# Mutating an antibody against a DUF397 protein

Our target is a DUF397 domain-containing protein from Nostocales, or possibly one domain of it. The site we are looking at combines a short strand, a positively charged stretch of helix and several loops.

Here is the target: MTDERQPDIKRSKGKFDSLTETRDWSAAASEERCIKLAKAKGKRLVEIIDTEDEPLPIICIFEDYPDE

And here is our starting antibody Fv: VH: EVQLVESGGGLVQPGRSLRLSCAASGFTISSADMNWVRQAPGKGLEWVSGIQRSSDSISYADSVQGRFTISRDNGKNSLYLQMNSLRAEDTALYFCAKQFFGSQDQAFSSVWGQGTMVTVSS VL: QSELTQPRSVSGSPGQSVTISCTGSSSDTDEYGEAHWYQQHPGKAPKLLISGDDERVSGVPDRFSGSKSGNTASLTISGLQAEDEADYYCQSGDDNDTDGVFGTGTDVTVL

The predicted pose of the binder on its target:
């Protein structure tokens, strides 16, 4: 009960091609922002990509919760 | 390091033409959406024109439509603004800017050049 | 909607806070998208400070904060320092084909 982390988040470094991504995504300055955005959207944060592309190097990728 | 350097500004008479250039480094210009934004002396920022990376879709502000033409040359990694039929109200510092998408529907200018000054005066 | 209204100028003494508003002129407040904020020192290019209403971009000091309520976005500079003296612009990101809706700009003076 003390650790409720999201263990299924895929983390990678590399390029992100927004033109081919069909899932909901946002660019962010930090992973902490991705977590905040997931809560605000009511969506599951499934992937974090560190693109190193300033000024917002972190890409957050979201999906709907599957339990409907 | 991503950088943009504008050139080609100067003093010209009304009705004349100028061609502005923007040399990009640290990224491939064909992979990014690009804008021209201008600022009249002592005034605010005004968007002028944009070109999208994937479709080469081009847009212009109403004030410049039909007079200005945006283009790029991928071989020189450069963006251009051809300005014809110049008017006194076109006097401004002209910036080239790289657009960044914060999400599928939200975009902003992430990197700016230092600008090149265009003065249109008789 | 073609205009985002900002106060022409604000001023404060070192260490004080100043707040810059950015208000859409549209009657439909839900149409005002995310706000982005730029700082421009004299003779320099604009520099992005805040994106997505309230996220500082990498390298921007904690004293810069953004918020939005309805059709009004706000930039607050707390602990004002001499180097914060500059022009500040907001921008809406609603139109994907243009970078085109900039605020009218605000001159911040440090007394």
């Amino acid at each position: 009960m003390t650790d409720e982390r999201q263990p299924d988040i895929k983390r990678s470094k590399g390029k992100f091609d927004s033109l081919t991504e069909t899932r909901d995504w946002s660019a962010a300055a930090s992973e902490e922002r991705c977590i905040k955005l997931a809560k605000a959207k009511g969506k599951r944060l499934v992937e974090i990509i560190d693109t190193e592309d300033e000024p917002l190097p972190i890409i957050c990728i979201f999906e709907d919760y599957p339990d409907e | 390091e991503v950088q943009l350097v504008e050139s080609g500004g100067g003093l010209v008479q009304p009705g004349r033409s100028l061609r502005l250039s923007c040399a990009a480094s640290g990224f491939t210009i064909s992979s990014a959406d690009m804008n021209w934004v201008r600022q009249a002396p002592g005034k605010g920022l005004e968007w002028v024109s944009g070109i999208q990376r994937s479709s080469d879709s081009i847009s212009y502000a109403d004030s410049v439509q039909g007079r200005f033409t945006i283009s790029r040359d991928n071989g020189k990694n450069s963006l251009y603004l051809q300005m014809n039929s110049l008017r006194a109200e076109d006097t401004a510092l002209y910036f080239c800017a790289k657009q960044f998408f914060g999400s599928q529907d939200q975009a902003f200018s992430s990197v700016w050049g230092q600008g090149t000054m265009v003065t249109v005066s008789s | 909607q073609s205009e985002l209204t900002q106060p022409r100028s604000v001023s404060g003494s070192p260490g004080q806070s100043v707040t810059i508003s950015c208000t859409g002129s549209s009657s439909d407040t839900d149409e005002y998208g995310e706000a982005h904020w730029y700082q421009q020192h004299p003779g320099k290019a604009p520099k992005l400070l805040i994106s997505g209403d309230d996220e500082r971009v990498s390298g921007v000091p904690d004293r810069f904060s953004g918020s939005k309520s309805g059709n009004t976005a706000s930039l607050t500079i707390s602990g004002l320092q001499a180097e914060d003296e500059a022009d500040y612009y907001c921008q809406s990101g609603d139109d994907n084909d243009t970078d085109g809706v900039f605020g009218t700009g605000t001159d911040v003076t440090v007394l």

Every structure and binding outcome here is computed rather than measured. Numbering is sequential along each chain.

At the start, the heavy-chain CDR-H3 loop meets target strand residues W25 and A27 and target loop residues D53, P55 and L56. The light-chain CDR-L2 loop faces R33 and K36 on the target helix. Each round mutates the best design so far, the incumbent.

## Round 1: heavy-chain S110->L

Heavy-chain S110, in CDR-H3, rests against target P55. With leucine there, predicted affinity holds steady, and we keep serine. Leucine finds no lasting contact, while the surrounding loop gains contacts with target W25 and S26 and loses some with A27 and L56. Perhaps these shifts cancel.

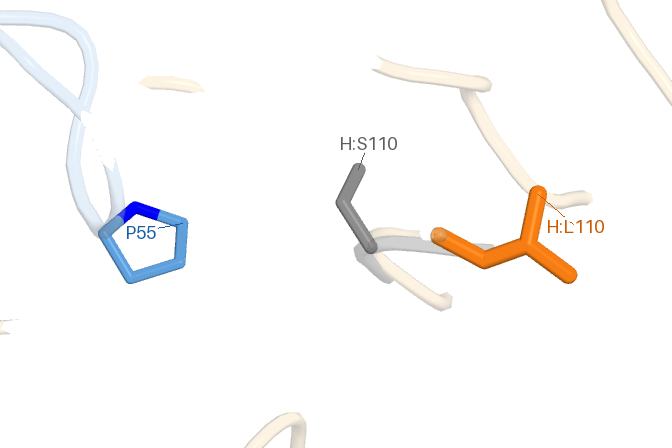
Heavy-chain S110->L beside target P55, with the old side chain gray, the new one orange and target residues blue. Dashes in these pictures mark polar contacts in a single prediction; the discussion ignores those that don't recur across predictions.

## Round 2: heavy-chain G102->I

Heavy-chain G102, in CDR-H3, forms a backbone-to-backbone hydrogen bond with target A27. In modelled binding, the isoleucine variant far outperforms the incumbent and takes its place.

The bond survives, and the new side chain reaches target L56. A branched, hydrophobic residue probably covers that leucine while steadying a backbone that glycine leaves flexible. Elsewhere, heavy-chain F108 picks up target P55, and light-chain E55 bonds to the backbone of target S30.

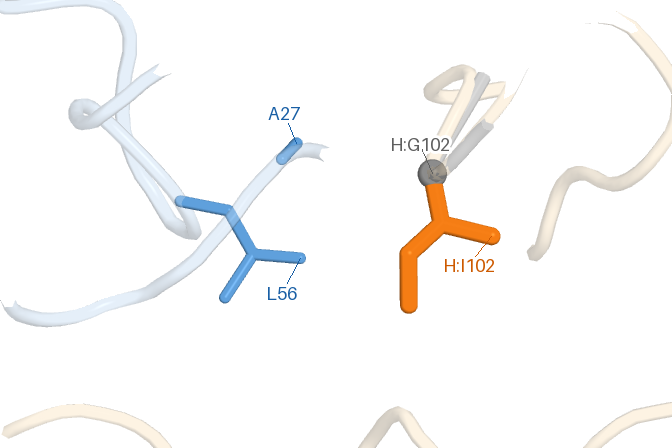
Heavy-chain G102->I with target A27 and L56.

## Round 3: heavy-chain F100->I and light-chain G52->E

Heavy-chain F100, in CDR-H3, lies against target A27, D53, P55 and L56. Light-chain G52, in CDR-L2, bonds through its backbone to target R33. Together, these mutations are predicted to hurt binding badly, so we drop them. The antibody can no longer be placed reliably, leaving no contacts to interpret and no way to divide the blame.

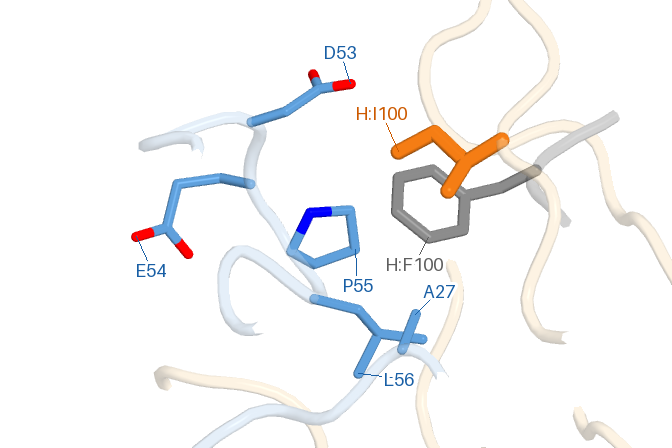
Heavy-chain F100->I with target A27, D53, P55 and L56.

## Round 4: heavy-chain I102->V and S110->M

Heavy-chain I102 holds target A27 and L56, and heavy-chain S110 touches target P55. The variant's computed grip is looser than before, and the incumbent stays.

Valine preserves both contacts, but methionine has no stable partner, and heavy-chain F108 lets go of target P55 and L56. The long methionine may disturb that packing, though the pairing prevents a firm assignment.

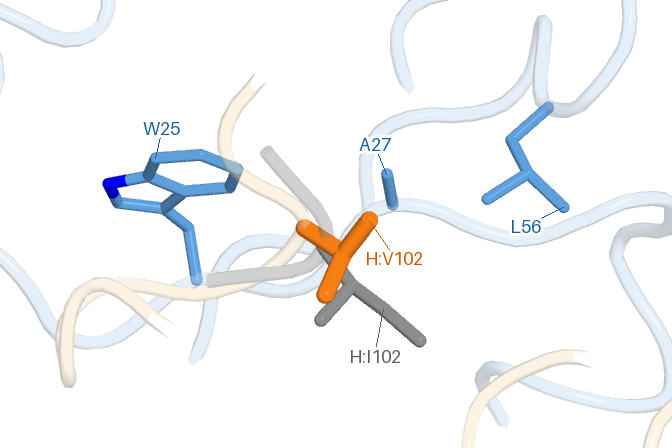
Heavy-chain I102->V with target W25, A27 and L56.

## Round 5: light-chain R56->T

Light-chain R56, in CDR-L2, only grazes target A29. Benchmarked against the incumbent, the threonine variant ranks about equally for predicted binding and is not kept. Threonine is just as peripheral, and a new hydrogen bond from light-chain S58 to target E54 brings no evident benefit.

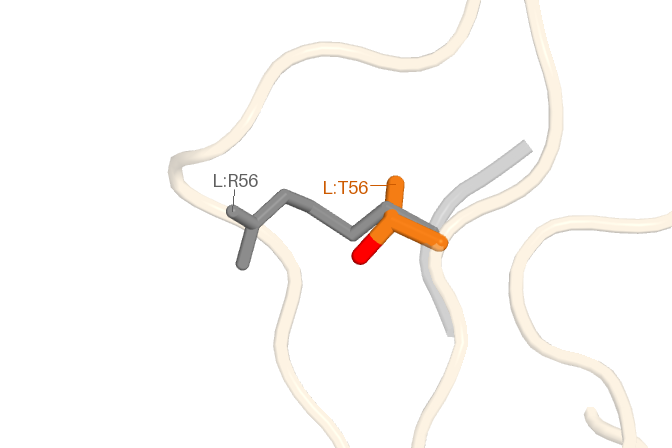
Light-chain R56->T, with no target residue near enough to draw.

## Round 6: light-chain R56->Q

Now the same arginine, at the fringe of target A29, becomes glutamine. Per the model, binding moves neither up nor down, so arginine remains. Glutamine also just brushes A29, suggesting that the positive charge here matters little.

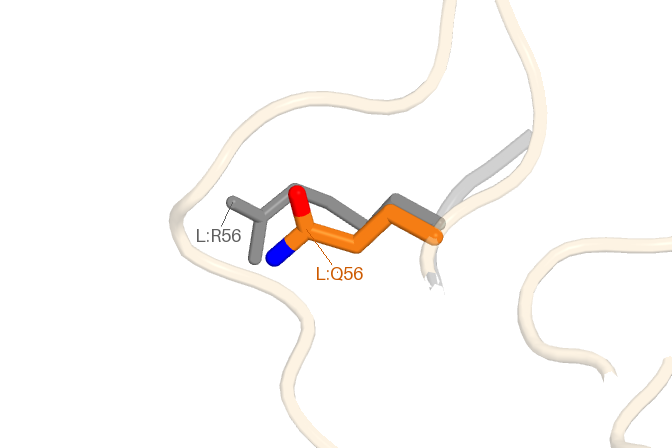
Light-chain R56->Q, with no target residue in drawing range.

## Round 7: heavy-chain S103->V and light-chain S51->G

Heavy-chain S103, in CDR-H3, skims target W25 and S26, while light-chain framework residue S51 skims target R33 and L56. For this variant, predicted affinity declines sharply, and both serines stay.

No dependable bound arrangement emerges. Either mutation might alter the local backbone, but such faint original contacts do not explain the loss.

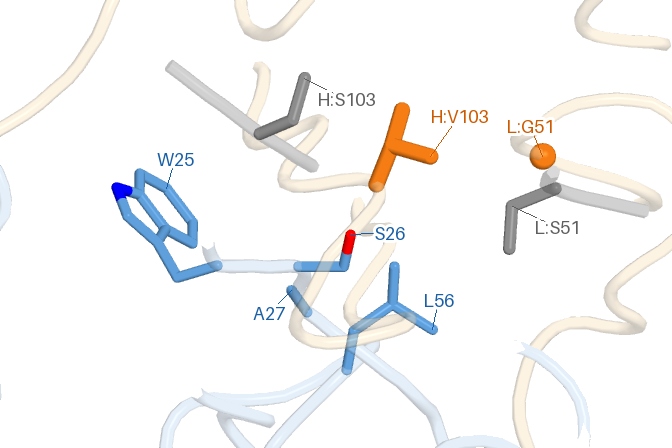
Heavy-chain S103->V and light-chain S51->G, overlaid on the incumbent's pose, with target W25, S26, A27 and L56.

## Round 8: heavy-chain S110->R

We return to heavy-chain S110, against target P55. The arginine variant's modelled binding falls far short of the incumbent's, and we set it aside.

Yet arginine keeps P55, forms a salt bridge with target D53 and bonds to the backbone of target E54. These contacts do not explain the result. Possibly, fitting a large, charged side chain here costs more than they return.

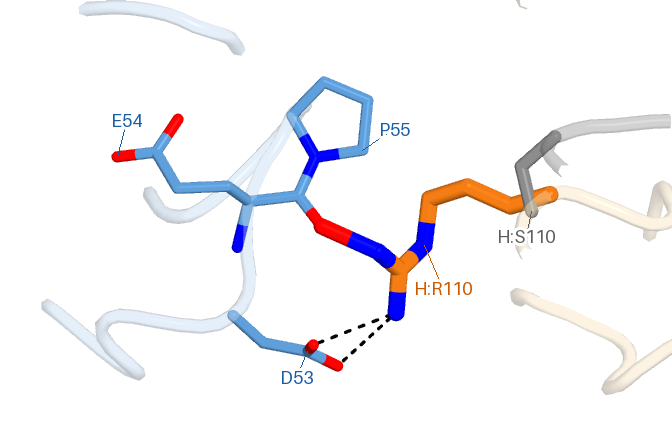
Heavy-chain S110->R with target D53, E54 and P55.

## Round 9: heavy-chain I102->V and S103->R

Heavy-chain I102 engages target A27 and L56, while its neighbor S103 lightly touches target W25 and S26. The change is computed to be neutral for binding and is not adopted.

Valine keeps the A27 bond but loses L56, and arginine remains marginal. Either valine's branching is enough, or arginine offsets a loss.

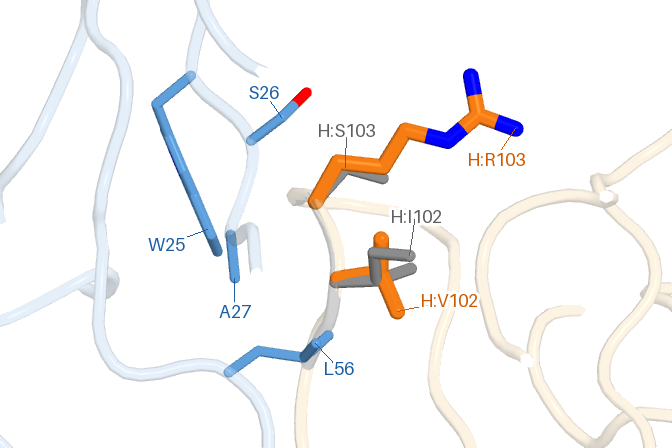
Heavy-chain I102->V and S103->R with target W25, S26, A27 and L56.

## Round 10: heavy-chain F100->M

Heavy-chain F100 spreads its ring across target A27, D53, P55 and L56. With methionine, the predicted grip is tighter than before, giving us a new incumbent.

Methionine gives up A27 but keeps the rest. Although heavy-chain F108 leaves target P55, heavy-chain K98 gains a salt bridge with target D53, and light-chain L48 and S51 settle against target P55 and L56, respectively. A slimmer, flexible side chain may let both chains close around this loop.

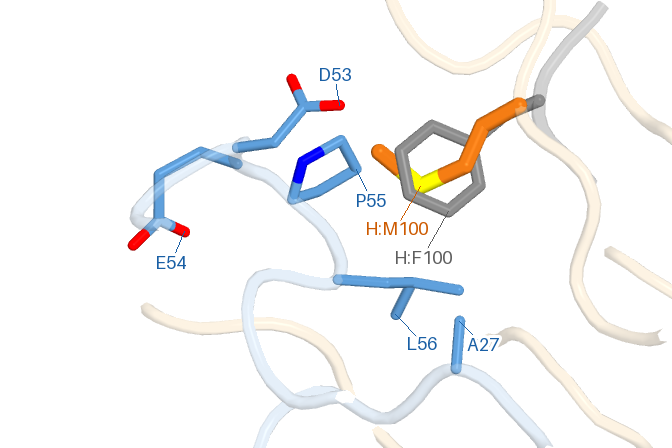
Heavy-chain F100->M with target A27, D53, P55 and L56.

## Round 11: light-chain E55->D

Light-chain E55, in CDR-L2, lies against target A28, A29 and R33. It hydrogen-bonds to the backbones of target A29 and S30 and to the S30 side chain. Against the incumbent, the aspartate variant ranks far lower for predicted binding, so glutamate stays.

Aspartate retains A29 and R33 but loses A28 and S30. The charge is the same, so being one carbon shorter is the likely problem.

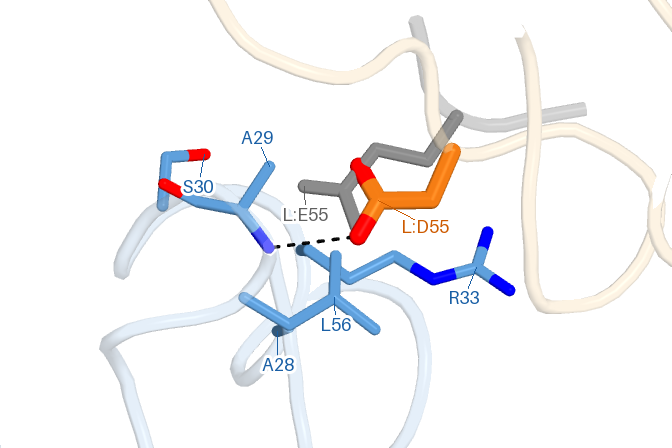
Light-chain E55->D with target A28, A29, S30 and R33.

## Round 12: heavy-chain Q104->P and light-chain V57->I

Heavy-chain Q104, in CDR-H3, currently hydrogen-bonds to target W25, and light-chain V57, in CDR-L2, touches target P55. Per the model, binding moves upward, and both mutations enter the incumbent.

Proline now lies against W25, and isoleucine keeps P55, though heavy-chain S54 and F101 lose target L19 and W25, respectively. Proline may stiffen the loop beside the tryptophan, and isoleucine may fill space better, but we cannot credit either alone.

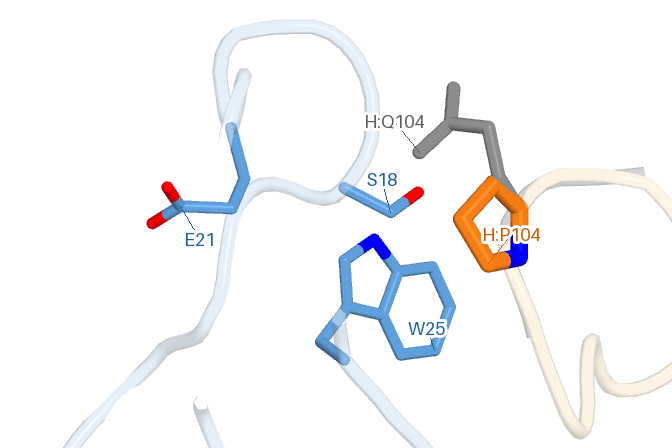
Heavy-chain Q104->P with target S18, E21 and W25.

## Round 13: light-chain G33->S and E55->D

Light-chain G33, in CDR-L1, has no regular target contact, whereas light-chain E55 engages target A28, A29, S30 and R33. For this variant, expected affinity declines, and we keep neither mutation. Serine finds no partner, and aspartate forms a salt bridge with R33 but again misses A28 and S30, the likelier source of the loss.

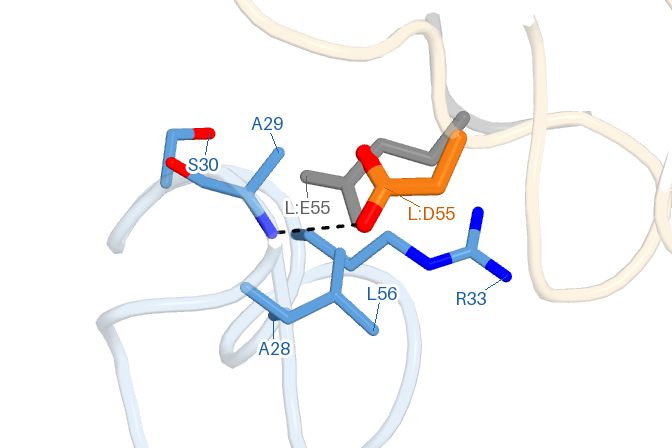
Light-chain E55->D beside target A28, A29, S30 and R33.

## Round 14: light-chain E55->D

Next, light-chain E55, with those same contacts, changes alone in the current incumbent. The variant underperforms in modelled binding, though less severely than in round 11, and is dropped. Aspartate's contacts match round 13, suggesting that a salt bridge to target R33 cannot replace the hold on target A28 and S30.

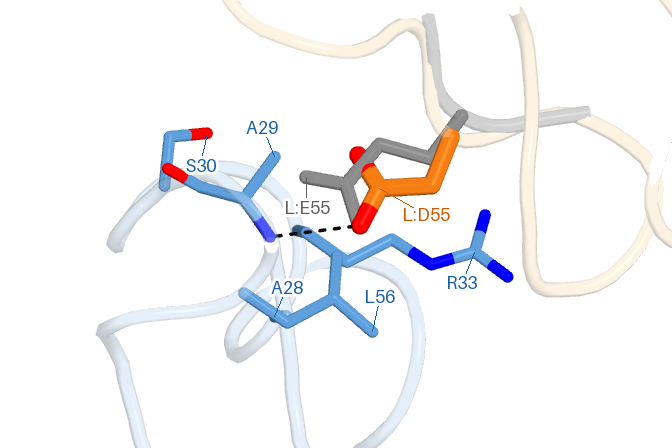
Light-chain E55->D near target A28, A29, S30 and R33.

## Round 15: heavy-chain S31->D

Heavy-chain S31, in CDR-H1, makes no persistent contact with the target. The change is predicted to be neutral for binding, and serine stays. Aspartate finds no partner either, so its charge probably sits too far away to matter.

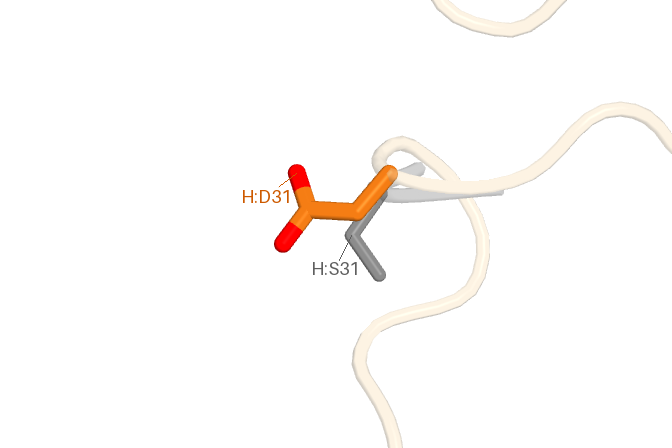
Heavy-chain S31->D, with no target residue close enough to show.

## Round 16: heavy-chain A32->Y and light-chain E55->D

Heavy-chain A32, in CDR-H1, has no stable target partner, while light-chain E55 holds target A28 through S30 and R33. The computed grip is looser than before, and the incumbent stands.

Tyrosine leans on target D53 and hydrogen-bonds to it. That apparently cannot make up for aspartate again losing A28 and S30.

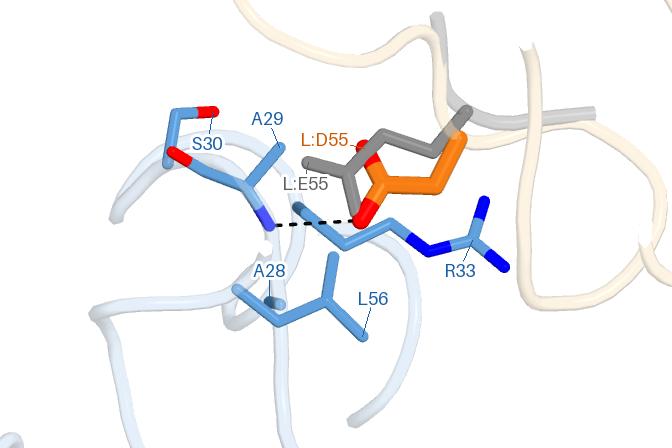
Light-chain E55->D among target A28, A29, S30 and R33.

## Round 17: light-chain S51->T

Light-chain S51 now rests against target L56. Compared with the incumbent, the threonine variant ranks about equally for predicted binding and is not taken up.

Threonine keeps L56, so there seems to be room for its extra methyl group. Nearby, light-chain E55 trades a hydrogen bond to target S30 for a salt bridge with target R33.

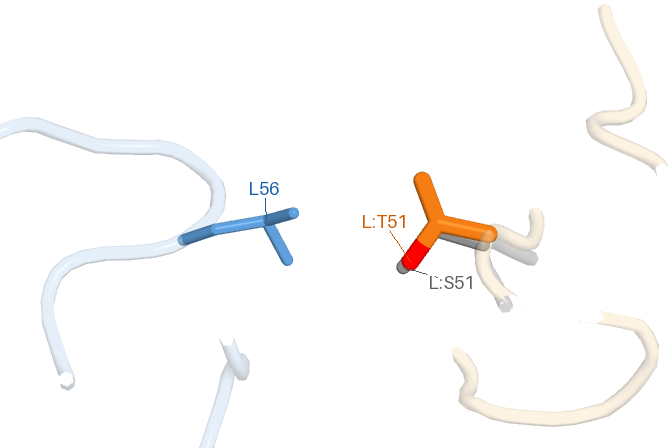
Light-chain S51->T with target L56.

## Round 18: heavy-chain S110->Y

Heavy-chain S110, still touching target P55, becomes tyrosine. Per the model, binding moves steeply downward, so we retain serine. Tyrosine makes no lasting contact, and heavy-chain M100 loses target D53. The ring is probably too bulky for this spot.

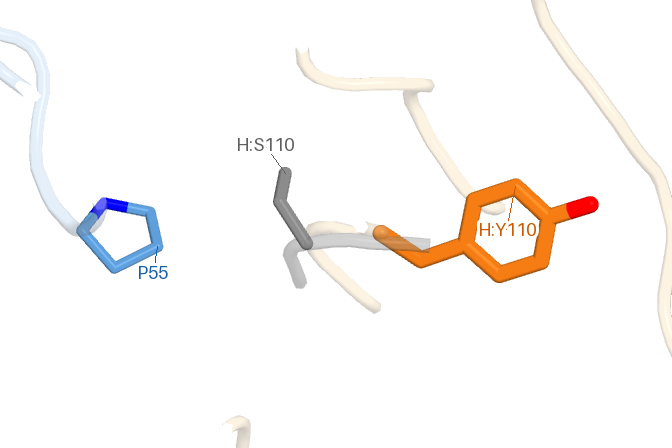
Heavy-chain S110->Y with target P55.

## What this target wants

The overall best design comes from round 12, with heavy-chain F100->M, G102->I and Q104->P and light-chain V57->I. It is predicted to bind far better than the start, through a confidently modelled interface.

Here is its sequence: VH: EVQLVESGGGLVQPGRSLRLSCAASGFTISSADMNWVRQAPGKGLEWVSGIQRSSDSISYADSVQGRFTISRDNGKNSLYLQMNSLRAEDTALYFCAKQMFISPDQAFSSVWGQGTMVTVSS VL: QSELTQPRSVSGSPGQSVTISCTGSSSDTDEYGEAHWYQQHPGKAPKLLISGDDERISGVPDRFSGSKSGNTASLTISGLQAEDEADYYCQSGDDNDTDGVFGTGTDVTVL

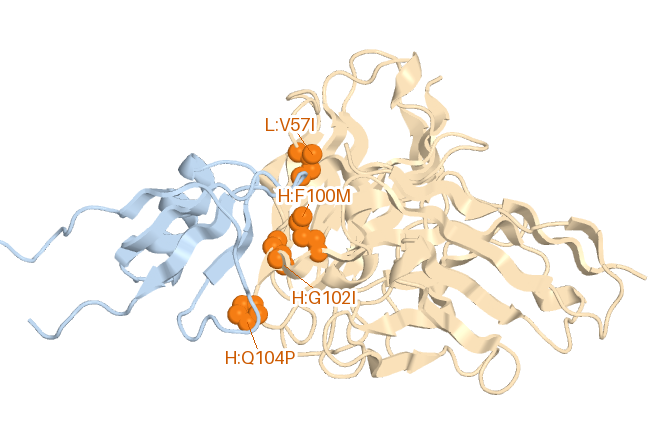
The whole final complex, with the target pale blue, the antibody pale orange and side chains that differ from the start as orange spheres.

So what do the predictions favor? Around target P55 and L56, they favor close hydrophobic packing: flexible methionine at heavy-chain 100 and a branched residue at heavy-chain 102 that preserves the backbone bond to target A27. Heavy-chain P104 on target W25 and light-chain I57 on target P55 are supported as a pair.

On the polar side, they favor glutamate at light-chain 55, long enough to reach target S30. The best model also pairs light-chain D54 with target R33 and K36, heavy-chain K98 with target D53, and heavy-chain R53 with target S18 and L19, although no round tests those residues.

They disfavor aspartate at light-chain 55, and arginine or tyrosine at heavy-chain 110, where serine suffices and leucine is tolerated in the starting design. They also warn against combining heavy-chain F100->I with light-chain G52->E, or heavy-chain S103->V with light-chain S51->G. On this target, predicted binding seems to depend more on a side chain's fit and reach than on an extra salt bridge.